The target is a protein from Paracoccaceae annotated as succinate dehydrogenase, possibly a single domain of it. The site of interest is mostly helical and rich in hydrophobic residues, including phenylalanines, leucines and isoleucines, with a few polar side chains among them.

Target sequence: MLRVGIMIGFVALAGCGGGAVQQSAEDVARAAAKTVVNTAVQSQFPALNASMVTDCIIDNASLDEVLLISKDAVTASPTAQTIAMVSDIANRPGTIQCFADKGTALLAK

The binder is a nanobody, and it starts from this sequence: QVQLQESGGGLVQPGGSLRLSCAASGTISGLNPMGWYRQAPGKERELVASIRTFDNIKYAESVEGRFTISRDNVKNTLYLQMNSLKPEDTAMYYCRDRLTNSWGQGTQVTVSS

Co-folded model of the target and the binder:
Amino acid sequence: MLRVGIMIGFVALAGCGGGAVQQSAEDVARAAAKTVVNTAVQSQFPALNASMVTDCIIDNASLDEVLLISKDAVTASPTAQTIAMVSDIANRPGTIQCFADKGTALLAK
Amino acid sequence: QVQLQESGGGLVQPGGSLRLSCAASGTISGLNPMGWYRQAPGKERELVASIRTFDNIKYAESVEGRFTISRDNVKNTLYLQMNSLKPEDTAMYYCRDRLTNSWGQGTQVTVSS
């Protein structure tokens, strides 16, 4: 009595384009997240090279975290949730090692 | 290397308060994970409170709610506000820079009636 519809083909289109679109969106989000993190780093560590500190933090963030941080780029300052997330990332073993590896280079402006 | 100088210890009655300070030189201001540790007579040195990059803070269970760690990145000074002090808080208190593994010389805290 009731005809079951045939599931046609949108799966193939979505699957084919995801990689390239993902990379472009990730690059945009990462740049926006760096702006947000730079603001927080400049505020917290005025004597340091903010871009170097930021690079260590963002390089150790997951894509999901980068995307969440990037949403604050449209505000004048990072939200409390974003500051907490940035702080968590900054204290990961990989991020701490990044700071240690750069050493006094972090003082170069 | 990093040089750390603690101050603010002393004798206080139970329920009293003290504020410890740790002046740091040579540290990368605000970036270094730092902490307060204590050692009571006959015991191992134990973590009391840590403050890490972006003021990520942890406390020992025995002091949570009573002690507050903070840091002034402009003055390069680490603080420990100690409220509701108990006799079991009696110990030598040490400041540590965990990035450089540097220790201060300690400041004595004695809680006694």
């Amino acid at each position: 009595m009731l005809r079951v519809g045939i599931m046609i083909g949108f799966v193939a289109l979505a699957g084919c384009g995801g990689g390239a679109v993902q990379q472009s969106a990730e690059d945009v989000a990462r740049a926006a997240a760096k702006t947000v993190v730079n603001t927080a780093v400049q505020s917290q560590f005025p004597a340091l090279n903010a871009s170097m500190v930021t690079d260590c933090i963002i390089d150790n963030a997951s894509l999901d975290e980068v995307l969440l941080i990037s949403k604050d780029a449209v505000t004048a300052s990072p939200t409390a949730q974003t500051i907490a997330m940035v702080s968590d990332i900054a204290n990961r073993p990989g991020t701490i090692q990044c700071f240690a590896d750069k050493g006094t280079a972090l003082l170069a402006k | 290397q990093v040089q750390l100088q603690e101050s603010g210890g002393g004798l206080v009655q139970p329920g009293g308060s003290l504020r410890l300070s740790c002046a740091a030189s040579g540290t990368i201001s605000g970036l270094n994970p730092m902490g307060w540790y204590r050692q009571a007579p006959g015991k191992e040195r134990e973590l009391v409170a840590s403050i890490r990059t972006f003021d990520n803070i942890k406390y020992a269970e025995s002091v949570e709610g009573r002690f507050t760690i903070s840091r002034d990145n402009v003055k390069n000074t680490l603080y420990l506000q100690m409220n509701s002090l108990k006799p079991e808080d009696t110990a030598m208190y040490y400041c540590r820079d965990r990035l450089t593994n540097s220790w201060g010389q300690g400041t004595q805290v004695t809680v006694s009636s």

Every structure and outcome here is computed rather than measured, with binding predicted from a model's assessment of the interface. Residues are numbered sequentially along each chain, not by an antibody scheme. Each mutant is made from the working design, the best so far, and compared with it.

## Serine at position 31

What does Leu31→Ser do in the binder's CDR1 loop? It is predicted to be harmful. The model places neither the starting design nor this mutant reliably on the target, so contacts cannot explain the result, though losing a hydrophobic side chain may matter.

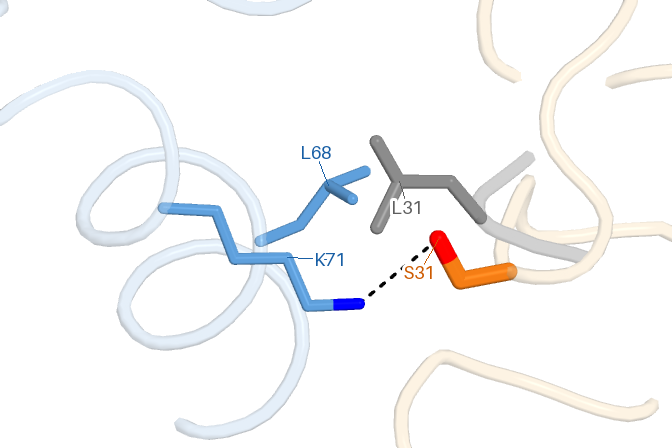
Leu31→Ser near target Leu68 and Lys71, with the old binder overlaid on the new pose, the old side chain gray, the new one orange and target residues blue. Dashes in these pictures mark polar contacts in a single prediction; the text follows the consensus of the predictions, so the two can differ.

## Threonine at position 29

Does the extra methyl group of Ser29→Thr in CDR1 make a difference? The substitution is predicted to be harmless but no help, so serine stays. The binder's placement remains uncertain.

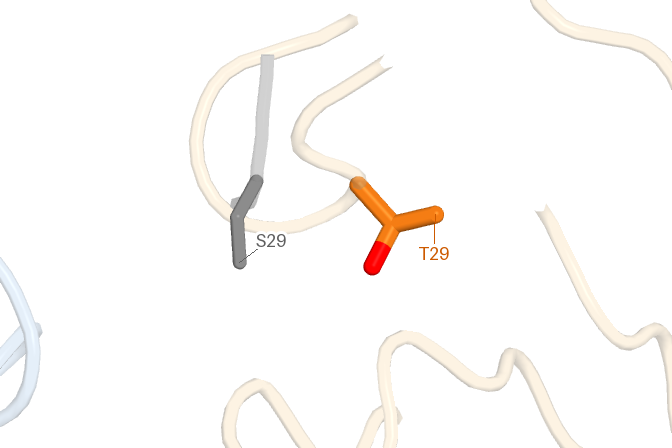
Ser29→Thr, with the old binder overlaid on the new pose and no target residue close enough to draw.

## Valine at position 56

How does Asn56→Val in CDR2 fare? By the model, the mutant is about as likely to bind, and it is not kept. Trading a polar amide for a small hydrophobic branch leaves the docking unresolved.

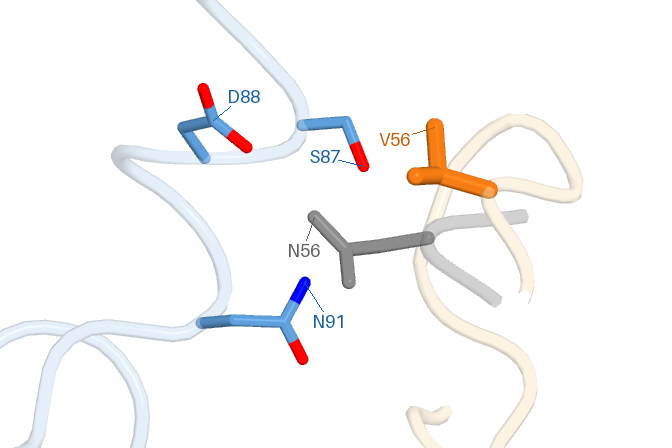
Asn56→Val beside target Ser87, Asp88 and Asn91.

## Asparagine at position 31

What about Leu31→Asn, which roughly preserves the side chain's size? This mutant is less likely to bind, by the model. There are no dependable contacts to read, but two polar replacements have now lost ground, suggesting that leucine's hydrophobicity is useful.

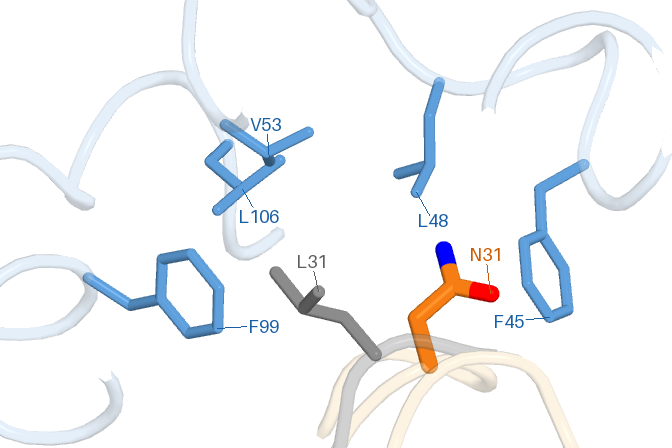
Leu31→Asn among target Phe45, Leu48, Val53, Phe99 and Leu106.

## Glycine at position 53

What happens when Thr53→Gly removes a CDR2 side chain? The change is predicted to be harmful. Glycine may loosen the loop or give up packing surface, but the complex is too uncertain to say.

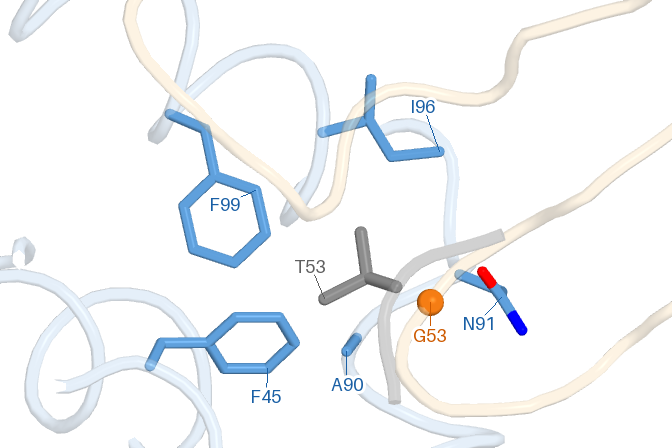
Thr53→Gly near target Phe45, Ala90, Asn91, Ile96 and Phe99.

## Larger side chains in CDR1 and CDR2

How does the binder respond to Gly30→Phe/Thr53→Gln/Asn56→Arg? By the model, it becomes less likely to bind. A ring in CDR1 and longer polar side chains in CDR2 produce no settled orientation, and their effects cannot be separated.

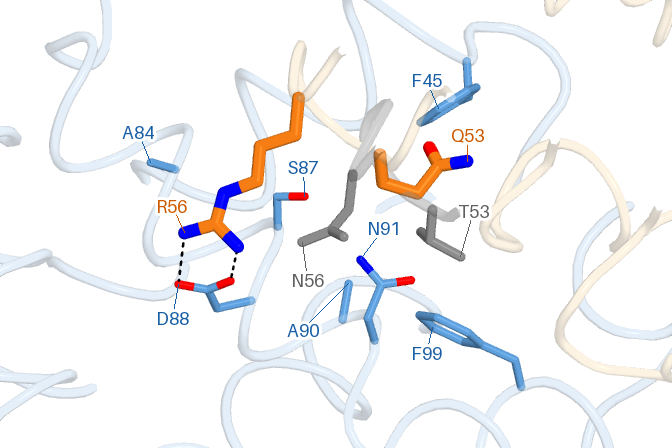
Thr53→Gln and Asn56→Arg near target Phe45, Ser87, Asp88 and Asn91.

## Aromatics at the same positions

What if all three become aromatic, with Gly30→Trp/Thr53→Tyr/Asn56→Tyr? This set is also predicted to be harmful. Large rings offer surface to bury but need room, and without a trustworthy complex, crowding is only a guess.

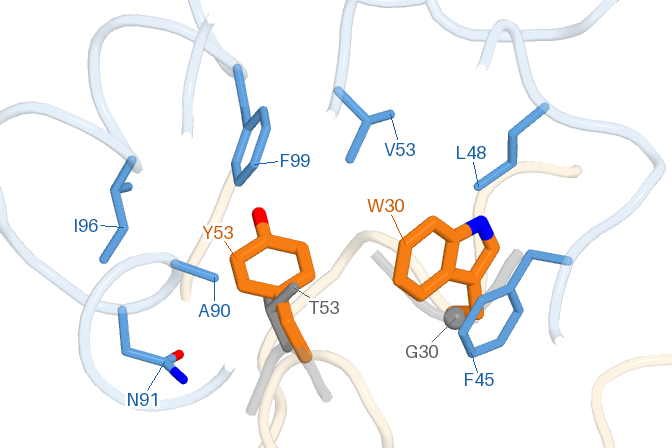
Thr53→Tyr and Gly30→Trp near target Phe45, Leu48, Asn91 and Phe99.

## Charges across the loops

Where does Ile28→Asp/Arg52→Thr/Leu99→Arg, one substitution per CDR, lead? It gives a mutant that is less likely to bind, by the model. Two hydrophobic side chains become charged and CDR2 loses a positive charge, but no reliable interface shows which matters.

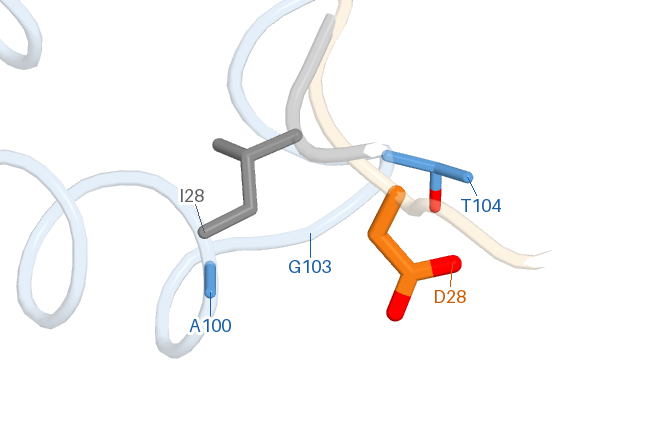
Ile28→Asp near target Ala100, Gly103 and Thr104, with the old binder overlaid on the new pose.

## Positions 32, 53 and 99

What comes of Asn32→Lys/Thr53→Val/Leu99→Gln? The combination is predicted to be helpful and becomes the working design.

The previously unsettled binder now has a defined interface. Its Val53 rests against target Ala90, Asn91, Ile96 and Phe99, with a backbone hydrogen bond to Asn91. Binder Gln99 meets target Ala100, while Lys32 makes no consistent contact. Valine keeps threonine's branched shape but swaps the hydroxyl for a methyl, which plausibly suits this largely nonpolar patch. Still, the credit belongs to the whole set.

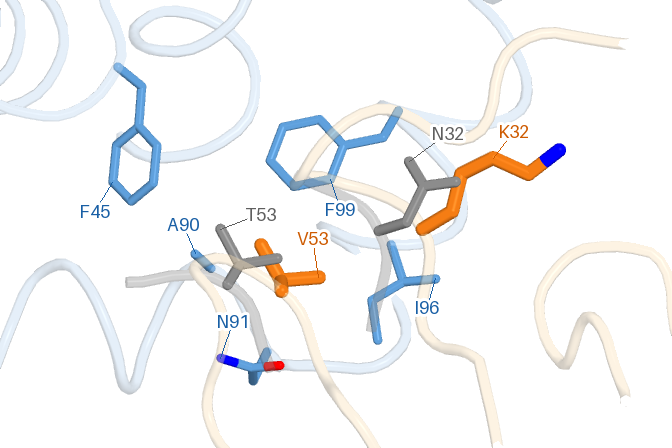
Thr53→Val and Asn32→Lys with target Phe45, Ala90, Asn91, Ile96 and Phe99.

## Position 29 revisited

What does Ser29→Thr do in this working design? The mutant is far more likely to bind, by the model, and is carried forward.

Ser29 only grazes target Leu48 and Leu107, and Thr29 holds no lasting contact at all. Instead, the binder shifts: its Ile28 gains packing against target Leu107, and its Leu31 and Val53 both reach target Phe45, although Val53 leaves target Ile96. The effect seems indirect, perhaps through threonine's branching shaping CDR1. A substitution that is neutral in one background can matter greatly in another.

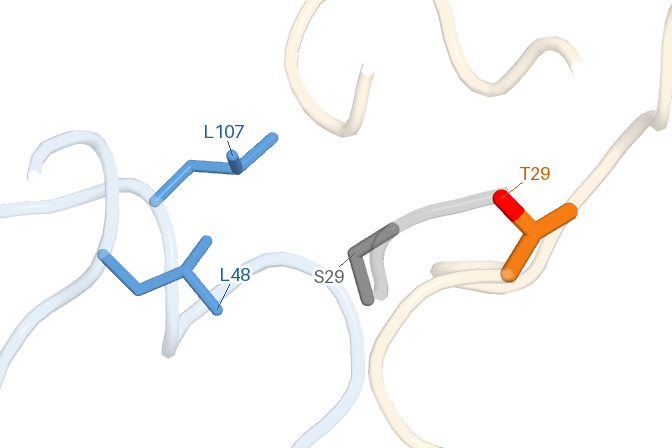
Ser29→Thr near target Leu48 and Leu107.

## Leucines in CDR2 and CDR3

How does Arg52→Leu/Arg98→Leu/Gln99→Leu turn out? It is predicted to be very harmful.

Binder Arg52 lies against target Asn91, which Leu52 hardly reaches. Position 98 has no stable target contact either way, position 99 keeps its contact with target Ile96, and framework Asn73 gains one with target Phe45. Reduced packing at Asn91 may contribute, as may removing two charges, but the contacts do not fully explain so large a drop.

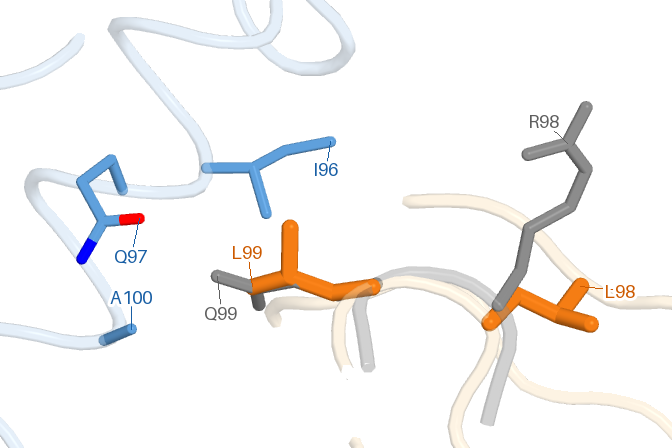
Gln99→Leu and Arg98→Leu with target Ile96, Gln97 and Ala100.

## Glycine at position 101

Does Asn101→Gly in CDR3 change anything? It is predicted to be harmless, with no gain, and is not kept. That fits a position where neither residue steadily engages the target.

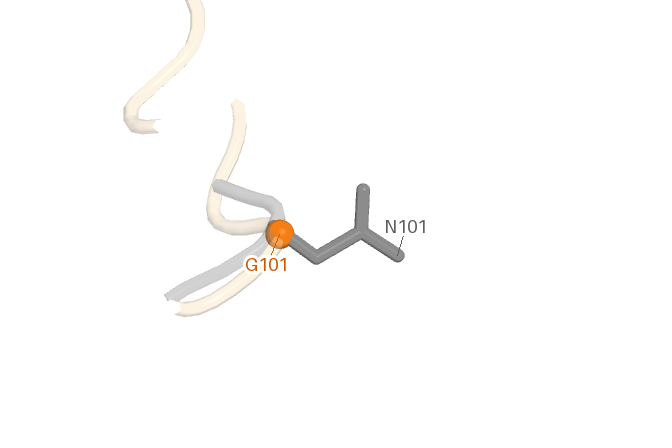
Asn101→Gly, with no target residue close enough to draw.

## Positions 31, 32 and 56

What follows from Leu31→Lys/Lys32→Leu/Asn56→Met? By the model, the mutant is far less likely to bind, and its placement becomes unreliable.

In the working design, Leu31 nestles among target Phe45, Leu48, Val53, Phe99 and Leu106, whereas Lys32 and Asn56 merely brush target Ile96 and Ser87, respectively. Putting a charge into that hydrophobic cluster is the likeliest problem, though this mutant does not isolate it.

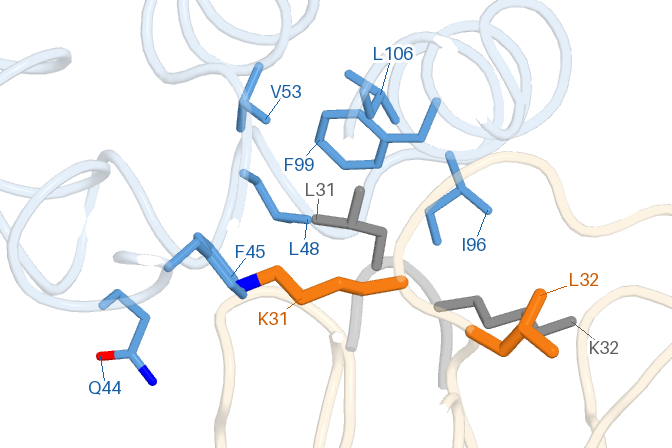
Leu31→Lys and Lys32→Leu overlaid on the earlier pose, near target Phe45, Leu48, Ile96 and Phe99.

## Positions 53, 54 and 56

How does CDR2 take Val53→Thr/Phe54→Met/Asn56→Ser? The set is predicted to be strongly harmful, leaving no well-defined complex.

Binder Phe54 normally sits among target Ala40, Val41, Gln44, Phe45, Ile57, Val86, Ser87 and Ala90. Next to it, Val53 contacts target Phe45, Ala90 and Asn91, with backbone hydrogen bonds to Ser87 and Asn91. Flexible methionine may fill the ring's pocket poorly, and threonine returns a hydroxyl to a mostly nonpolar spot. Either could be responsible, and a role for the peripheral position 56 cannot be excluded.

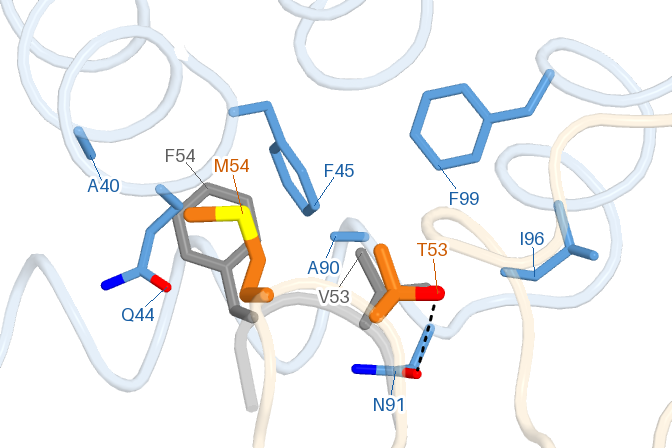
Phe54→Met and Val53→Thr with target Ala40, Gln44, Phe45, Ala90 and Asn91.

## Positions 52, 55 and 56

And how does CDR2 take Arg52→Lys/Asp55→Asn/Asn56→Val? This mutant is more likely to bind, by the model, and becomes the working design.

Lys52 keeps arginine's packing against target Asn91. Asp55's hydrogen bond to target Gln44 gives way to a glancing contact from Asn55, and Val56 skims target Asn91 as well as Ser87. Binder Phe54 loses its contact with target Val41. These changes do not explain the gain, but they show that a design can lose a hydrogen bond and still be favored.

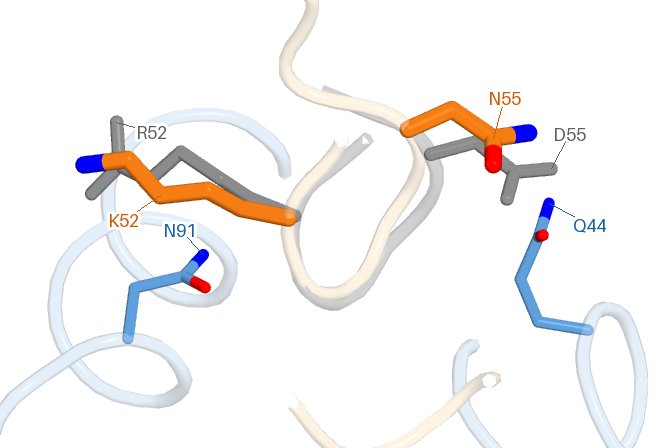
Arg52→Lys and Asp55→Asn with target Gln44 and Asn91.

## Positions 28, 30 and 31

What does Ile28→Phe/Gly30→Glu/Leu31→Ala do to CDR1? It is predicted to be harmful.

Binder Ile28 lies against target Leu48, Leu106 and Leu107, but Phe28 finds no steady partner. Ala31 retains target Phe99 while losing leucine's contacts with target Phe45, Leu48 and Val53. Glu30 presses on target Phe45, which glycine only grazes.

The binder also shifts, bringing its Thr29, Phe54 and Gln99 against target Leu48, Val53 and Ala100, respectively, while Phe54 leaves target Ala40, Gln44 and Val86. The new contacts apparently do not make up for the lost packing.

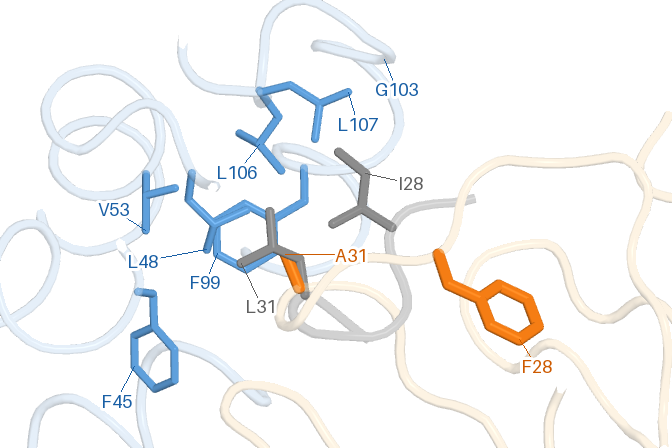
Leu31→Ala and Ile28→Phe with target Phe45, Leu48, Phe99, Leu106 and Leu107.

## Tyrosine at position 31

What about Leu31→Tyr on its own? The mutant is far less likely to bind, by the model. Leucine fits among target Phe45, Leu48, Val53 and Phe99, whereas with tyrosine the binder has no dependable placement. The ring may be too bulky, or its hydroxyl too polar. Together with the serine, asparagine, lysine and alanine mutants, this suggests a need for a medium-sized hydrophobic side chain.

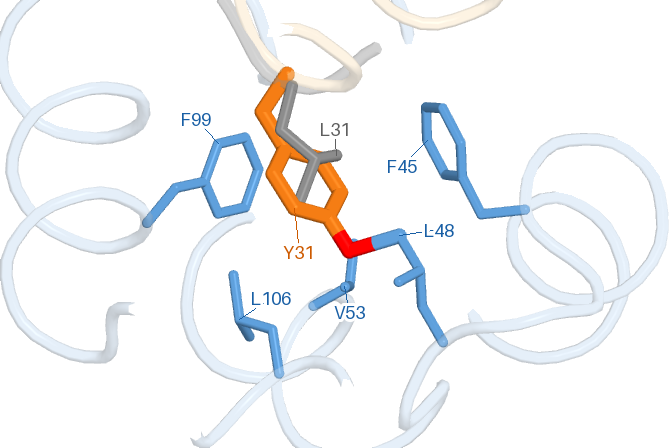
Leu31→Tyr among target Phe45, Leu48, Val53, Phe99 and Leu106.

## What this target wants

The best design carries Ser29→Thr/Asn32→Lys/Arg52→Lys/Thr53→Val/Asp55→Asn/Asn56→Val/Leu99→Gln. By the model, it is far more likely to bind than the starting design, and its interface is predicted with confidence.

Final sequence: QVQLQESGGGLVQPGGSLRLSCAASGTITGLKPMGWYRQAPGKERELVASIKVFNVIKYAESVEGRFTISRDNVKNTLYLQMNSLKPEDTAMYYCRDRQTNSWGQGTQVTVSS

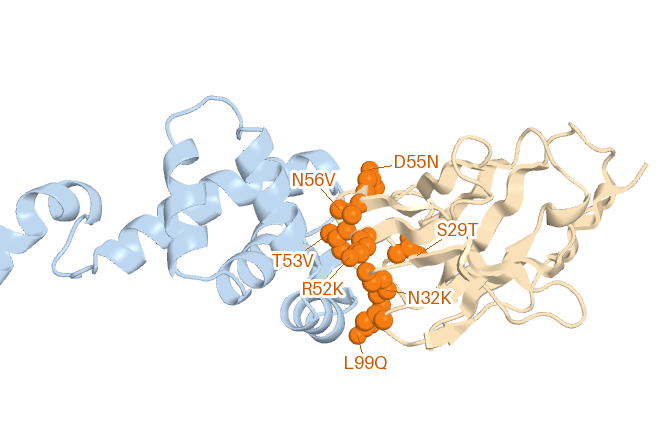
The final complex, with the target pale blue, the binder pale orange and side chains that differ from the start as orange spheres.

The predictions favor well-fitted hydrophobic side chains in CDR1 and CDR2. In CDR1, aliphatic Ile28 covers target Leu48, Leu106 and Leu107, and Leu31 fills the cluster around target Phe45 and Phe99. Threonine is favored at binder position 29 once the interface is established, apparently as indirect support. In CDR2, compact Val53 combines nonpolar packing with a backbone hydrogen bond to target Asn91, and aromatic Phe54 occupies the pocket around target Phe45, Ile57 and Val86.

At the edges, binder Lys52 lies along target Asn91, and binder Pro33 and Gln99 meet target Ile96. Framework Asn73 touches target Phe45 and hydrogen bonds to the backbone of target Gln44. Binder positions 56 and 101 each tolerate the single substitution tried there.

The predictions argue most clearly against polar or oversized side chains at binder position 31. With less certainty, because the substitutions come in groups, they also disfavor replacing Ile28, disturbing the Val53 and Phe54 pair, or turning the long polar side chains at 52, 98 and 99 into leucines.